# Substitutions in a minibinder against a Kin17 winged-helix-like domain

The target was the winged-helix-like domain-containing protein Kin17, a DNA/RNA-binding protein from rosid plants.

Target sequence: MGKNDFLTPKEIANRIKAKGLQKLRSYCQICQKQCRDLNEFKCHCMSESHQRQMQIFGGNPIHRIVVGYSEKFEQNFVDLMKRSHRFSRVAATVVYNEFINDRHHVHMNSTQWATLTEFVEHLGRTGKCEVDQTENGCFITYIDRDSEGYIPQNA

The site spanned helical target residues, including I16, L24, F57 and I62, and loops around Y27–I30 and H107–T115. The binder had 83 residues and three helices.

Starting binder: SDLDGMTEEEIEEKVAELAEEVADLKRAVLKALINGEKPKEELEKKVNEAMEMVIKIMERLPAHKVRDIRYTLMFLGMLLAYQ

The predicted pose of the binder on its target:
Amino acid sequence: MGKNDFLTPKEIANRIKAKGLQKLRSYCQICQKQCRDLNEFKCHCMSESHQRQMQIFGGNPIHRIVVGYSEKFEQNFVDLMKRSHRFSRVAATVVYNEFINDRHHVHMNSTQWATLTEFVEHLGRTGKCEVDQTENGCFITYIDRDSEGYIPQNA
Amino acid sequence: SDLDGMTEEEIEEKVAELAEEVADLKRAVLKALINGEKPKEELEKKVNEAMEMVIKIMERLPAHKVRDIRYTLMFLGMLLAYQ
């Protein structure tokens, strides 16, 4: 079926095309670019802009890149909590599904967290949300620091 | 294929197992790369095998059922190619 060199974007695209899945949405994690189908993804991966980003990627420590994606993902997720769920207890999966509905959302796949549960536990450890693990799922409540004497710079 | 004779429910259980395997692979690859170490050759083999399983699953289930797994594996493949 596949070969040991199956990991290249071109070879992955060829395998997917052979299975008749040409309309499969794809995402370039390095360029953070959404591709609508396999042909667009293949063209993107051969482009000069992608090749330049791969060279920049290879010239930076991996941890700096992943930390950067992780910080952006966390900030945007917490901002969604503050905007839309500031005063309520809500299932973490509900917030996540709202988050990924924005076509420009930062994908969790590029971050340091392997699962939503890991990320939510991080939010609890860092004081961004209260976390409540229940039989019916993981629930989170935004922690509003405005009432604790914290003064955000834009307040 | 490895999925012949399985029900959709059994295949969905396989997706859940695969998701956990891929989460473990992500943790292992990132740990090695963040520490400046070369990931073990076994990890690359497992990423390849997981991607082949994803493709087989997409023959039986809608592609969105494995989208997060597929995106994670593609990310890991790029990381492994550049070390």
């Amino acid at each position: 079926m596949g070969k040991n060199d199956f990991l290249t974007p071109k070879e992955i695209a060829n395998r997917i095309k052979a299975k008749g899945l040409q309309k499969l949405r794809s995402y370039c994690q390095i360029c953070q670019k959404q591709c609508r189908d396999l042909n667009e993804f293949k063209c993107h991966c051969m482009s000069e802009s992608h090749q330049r980003q791969m060279q920049i990627f290879g010239g930076n420590p991996i941890h700096r890149i992943v930390v950067g994606y992780s910080e952006k993902f966390e900030q945007n997720f917490v901002d969604l909590m503050k905007r839309s769920h500031r005063f309520s207890r809500v299932a973490a999966t509900v917030v996540y599904n709202e988050f990924i509905n924005d076509r420009h959302h930062v994908h969790m796949n590029s971050t340091q967290w392997a699962t939503l549960t890991e990320f939510v536990e991080h939010l609890g450890r860092t004081g961004k949300c209260e976390v409540d693990q229940t039989e019916n799922g993981c629930f989170i409540t935004y922690i509003d620091r405005d009432s604790e004497g914290y003064i955000p710079q834009n307040a | 294929s490895d999925l012949d004779g399985m029900t959709e429910e059994e295949i969905e259980e396989k997706v859940a197992e695969l998701a956990e395997e891929v989460a473990d692979l992500k943790r292992a690859v990132l740990k090695a790369l963040i520490n400046g170490e070369k990931p073990k050759e076994e990890l690359e083999k497992k990423v390849n095998e997981a991607m082949e399983m994803v493709i087989k699953i997409m023959e039986r289930l809608p592609a969105h059922k494995v989208r997060d797994i597929r995106y994670t594996l593609m990310f890991l493949g790029m990381l492994l190619a550049y070390q």

All structures and outcomes below came from computational prediction, without experimental confirmation. Each candidate was made from, and compared with, the best design so far. Residues belong to the binder unless assigned to the target.

## Candidate 1

R27->W, L30->Y and V47->L were expected to reduce affinity sharply. In helix 1, R27 had formed a salt bridge with target E118, which tryptophan cannot do. L30 had grazed the target, and V47 had touched target L7. The candidate could not be placed reliably, leaving the cause uncertain.

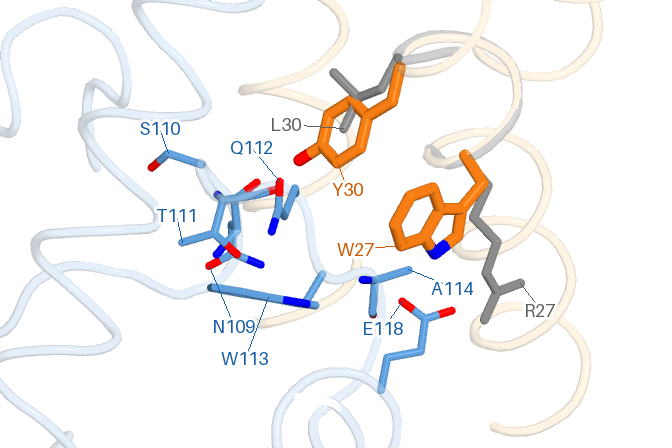
R27->W and L30->Y overlaid on the earlier pose near target Q112, A114 and E118, with old side chains gray, new ones orange and target residues blue. Only one of the repeated predictions is pictured each time, with dashes for its possible hydrogen bonds; the text follows the consensus of the predictions, so the two can differ.

## Candidate 2

With E44->L, I55->E and M78->Q, the modelled interface improved, and all three were kept. In helix 3, Q78 exchanged methionine's contact with target C28 for I30 and F41. In helix 2, E55 lay against target L21 instead of F6 and K19, while position 44 lost target L7. The new packing at 78 may have helped.

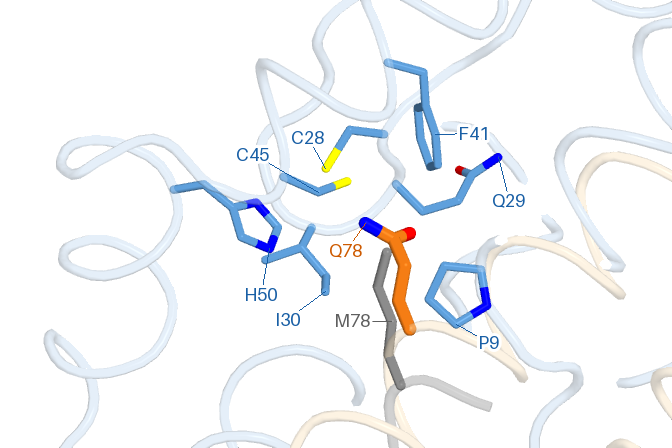
M78->Q with target C28, I30 and F41.

## Candidate 3

R27->W, L33->V and Q78->L came out far behind in the prediction, with no dependable pose. R27 had paired with target E118, L33 had rested on target I62, and Q78 on target I30 and F41. This second loss involving tryptophan at 27 suggested, without isolating it, a role for the salt bridge.

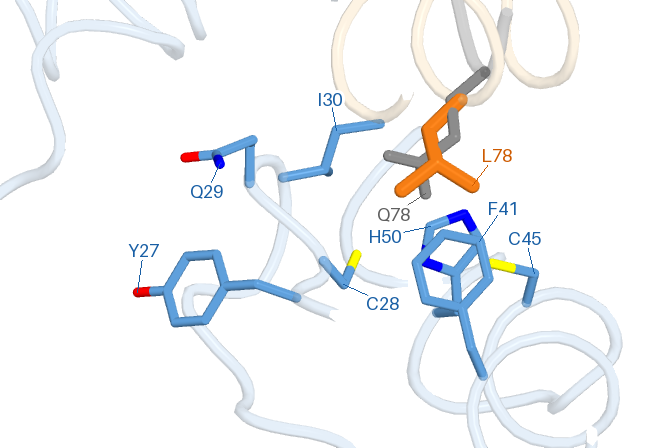
Q78->L overlaid on the earlier pose near target I30 and F41.

## Candidate 4

The candidate with L30->M, E52->P and Y82->F was predicted to bind much more weakly. Contacts explained little: M30 retained target V66, F82 retained target M54, P61 and I62, and only E55 lost its contact with target L21. Position 52 had no lasting target contact, but proline there may have disturbed helix 2.

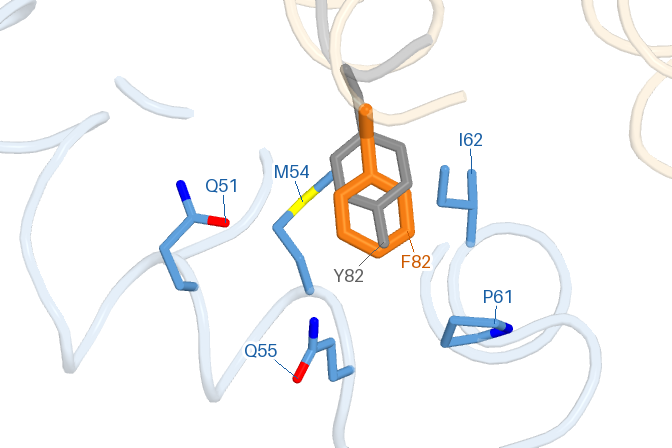
Y82->F with target M54, P61 and I62.

## Candidate 5

M58->F, Q78->R and L79->M made the modelled interface deteriorate markedly. F58 lost methionine's contact with target L24, and both R78 and F75 lost target I30. Although M79 added target I65 to I62, the larger side chains at 58 and 78 may have fitted these hydrophobic surfaces poorly.

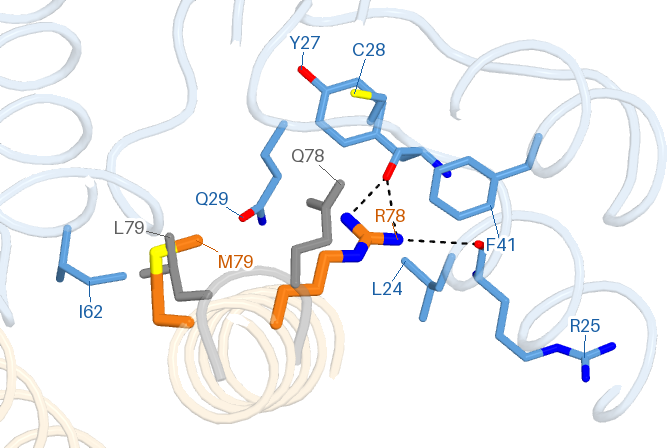
Q78->R and L79->M with target C28, F41 and I62.

## Candidate 6

Y71->R and L80->D were expected to reduce affinity greatly, and no reliable pose emerged. The Y71 ring had lain against target S26, Y27 and H107, whereas L80 had no stable partner. Losing aromatic packing or adding an acid within helix 3 could each have contributed.

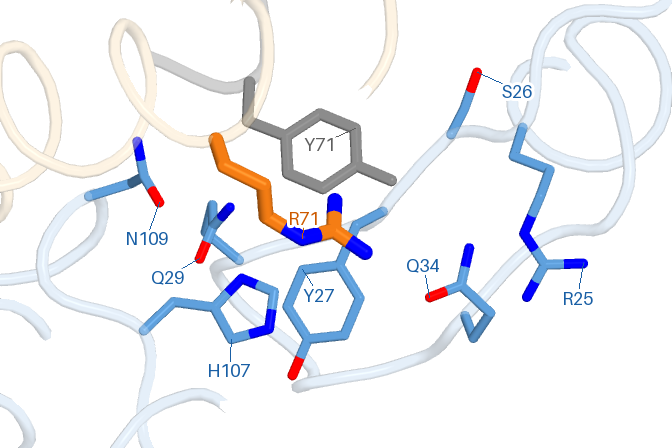
Y71->R overlaid on the earlier pose near target S26, Y27 and H107.

## Candidate 7

M6->L, E20->A and R67->E came out ahead in the prediction and were carried forward. In the starting design, R67 of helix 3 had sat near the like-charged target R25. E67 formed a salt bridge with it, and D68 gained a hydrogen bond to target N109. Positions 6 and 20 stayed clear of the target, making charge reversal the likeliest explanation.

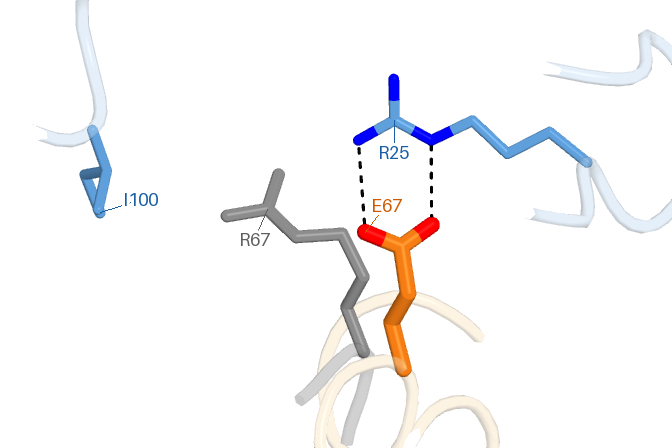
R67->E with target R25 and I100.

## Candidate 8

After L30->E, E59->W and Y82->H, predicted binding was much weaker. E30 only grazed target V66, against which leucine had packed, and H82 lost target P61. W59 reached target N14 and K17, but the binder shifted and K26 lost hydrogen bonds to the backbone of target M108 and W113. Charge beside a hydrophobic patch may have loosened helix 1.

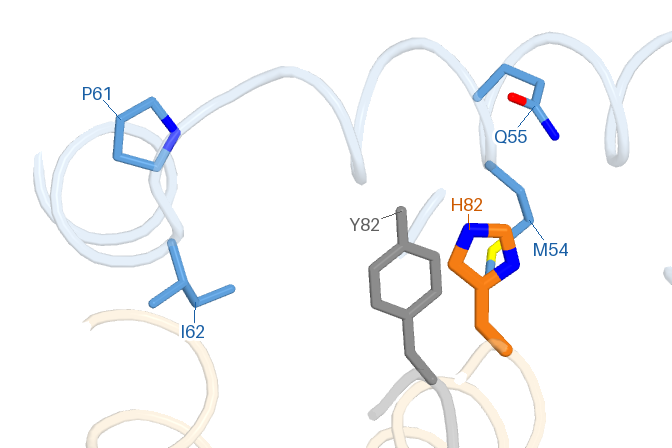
Y82->H with target M54 and P61.

## Candidate 9

R70->I and Y82->R were expected to enhance affinity, and both were retained. At the end of helix 3, R82 traded target M54 and P61 for F57 and I62, and hydrogen-bonded to the backbone of target F57 and N60. Arginine suits such a spot, with a stem that packs and a tip that donates to carbonyls. I70 kept target L24 but gave up a backbone bond to target R25. As the pose shifted, N48 gained target L7 and R15, while the E67 salt bridge disappeared.

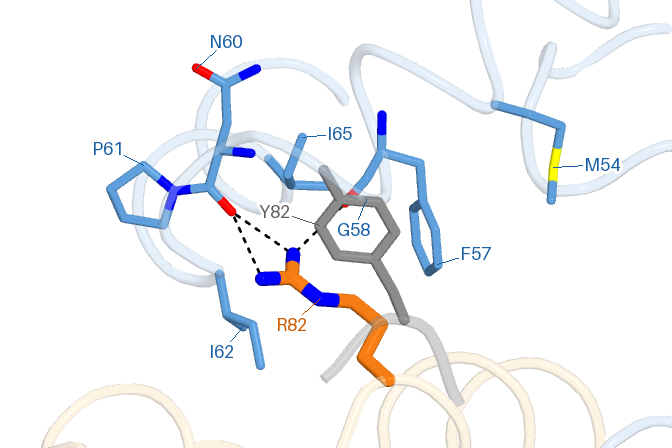
Y82->R with target F57, N60 and I62.

## Candidate 10

The modelled interface deteriorated with L73->P, F75->L and R82->Q, and the binder adopted a different pose. F75 had contacted target Q29, Y69 and S110; L75 met target I62 instead. The shorter Q82 lost arginine's backbone bonds. P73 newly touched target R25 and F41, but may have distorted helix 3.

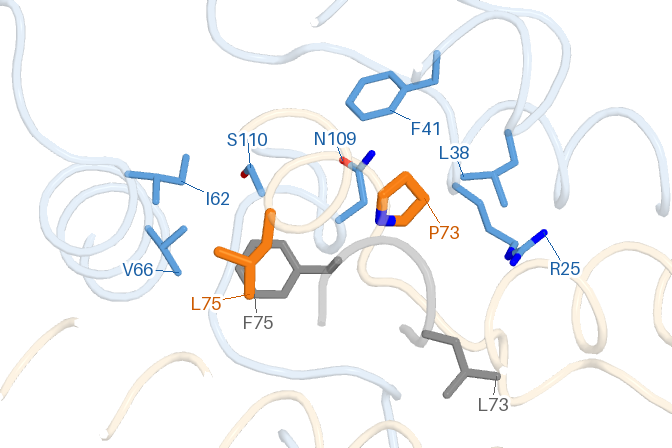
F75->L and L73->P with target R25, F41, I62 and S110.

## Candidate 11

E59->R, Y71->R and G77->D fell far behind in the prediction. R71 kept several of tyrosine's contacts and hydrogen-bonded to target H107, but lost packing against target Y27 and Q29. R59 formed a backbone hydrogen bond with target K17, D77 found no partner, and N48 lost its contacts as the pose moved. The added bonds apparently did not compensate.

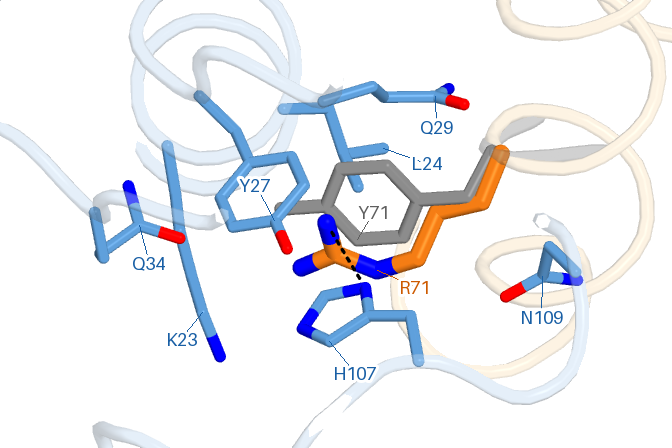
Y71->R with target Y27, Q29 and H107.

## Candidate 12

V47->F, Q78->E and R82->Y were predicted to weaken binding. Y82 still bonded to the target backbone, at G58 and N60, and F47 gained target P9. However, E78 left target I30, and N48 and M74 lost their contacts. An acid may have suited the nonpolar I30 less well than a neutral amide.

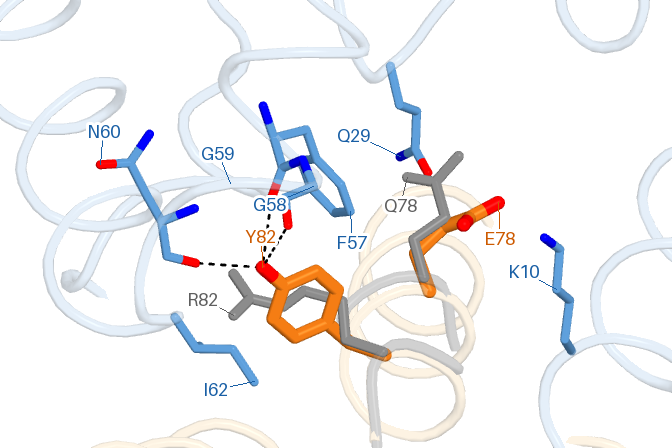
R82->Y and Q78->E with target K10, F57, G58 and N60.

## Candidate 13

For R27->M, A63->L and F75->A, the expected drop in affinity was large, and the pose was unresolved. A63 had made no lasting contact. The other substitutions removed the charge facing target E118 and the ring against target Y69 and S110, either of which might account for the result.

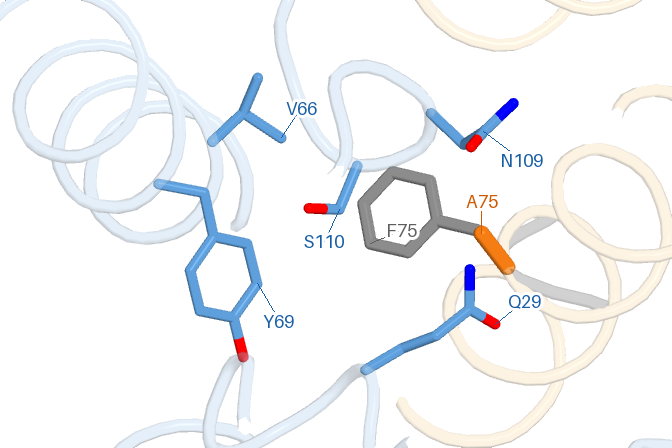
F75->A overlaid on the earlier pose near target Q29, Y69 and S110.

## Candidate 14

V47->R, N48->M and Q83->N left predicted affinity essentially unchanged and were not adopted. M48 lost asparagine's contacts with target L7 and R15, R47 found no partner, and N83 still only brushed target I62. In the shifted pose, E67 paired with target K23. The N48 contacts thus appeared replaceable.

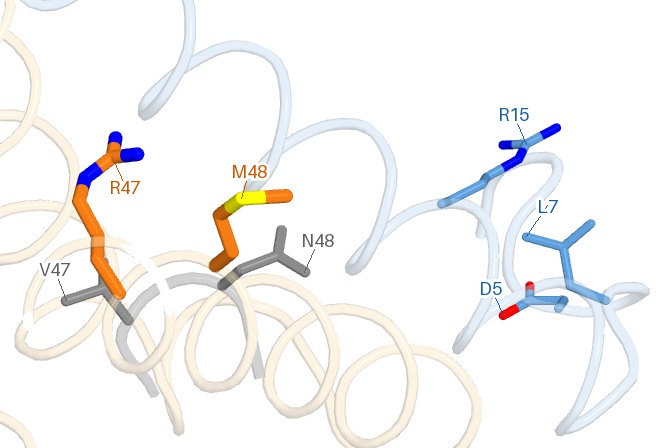
N48->M and V47->R with target D5, L7 and R15.

## Candidate 15

With F75->Y and L80->F, the binder was predicted to bind far more weakly and had no trustworthy pose. L80 had not engaged the target. An added hydroxyl at 75 may have been hard to accommodate near target Y69 and S110, although bulk at 80 could also have been responsible.

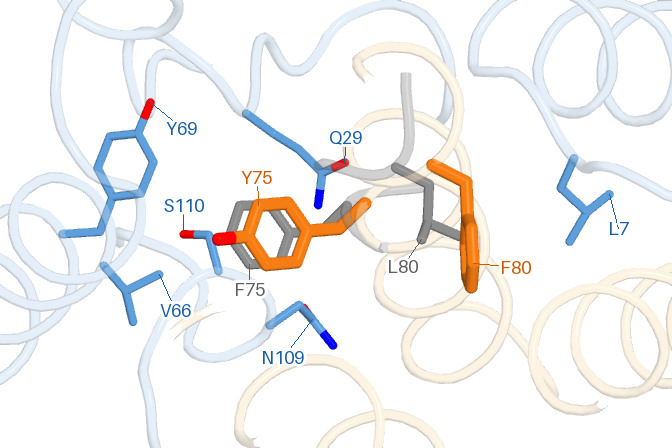
F75->Y and L80->F overlaid on the earlier pose near target L7, Y69 and S110.

## Candidate 16

E52->H and R82->M put the candidate far behind in the prediction. M82 packed against target M54 and I62, but its side chain could not donate arginine's hydrogen bonds, a plausible cause. H52 lost a marginal contact with target R15. The pose shifted, costing Y71 its backbone bond to target Q29 and N48 its contacts.

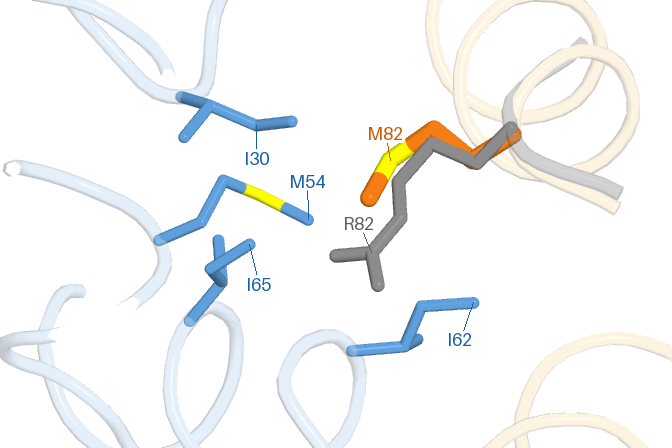
R82->M, with the old binder overlaid on the new pose, near target M54 and I62.

## Final design and preferences of the target

Candidate 9 was the best overall, combining M6->L, E20->A, E44->L, I55->E, R67->E, R70->I, M78->Q and Y82->R. It came out far ahead of the start in the prediction, with a confidently modelled interface.

Final binder: SDLDGLTEEEIEEKVAELAAEVADLKRAVLKALINGEKPKEELLKKVNEAMEMVEKIMERLPAHKVEDIIYTLMFLGQLLARQ

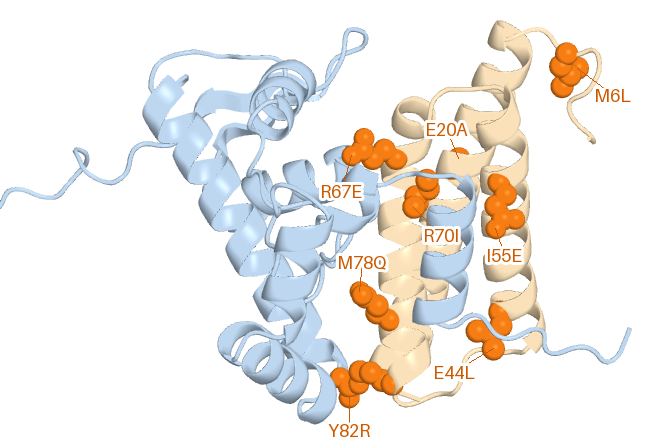
The final complex, with the target pale blue, the binder pale orange and side chains differing from the start as orange spheres.

Because substitutions always came in groups, preferences at single positions remain inferences. In helix 1, the predictions favored keeping K26, which bonded to the target's M108–W113 backbone but was never varied, and the positive R27 opposite target E118. Aliphatic L30, L33 and I34 packed alongside. Helix 2 appeared tolerant at 47 and 48.

In helix 3, the predictions favored aromatic Y71 against target Y27 and H107, and F75 against target Y69 and S110, with polar D68 and T72 bonding to target N109. They also favored an acid at 67 near basic target residues, nonpolar I70 on target L24, neutral Q78 on target I30, and R82 reaching the backbone of target F57 and N60.

Predicted losses accompanied helical prolines, charge at 30 or 78, acids at 77 or 80, and every replacement of R27, Y71, F75 or R82.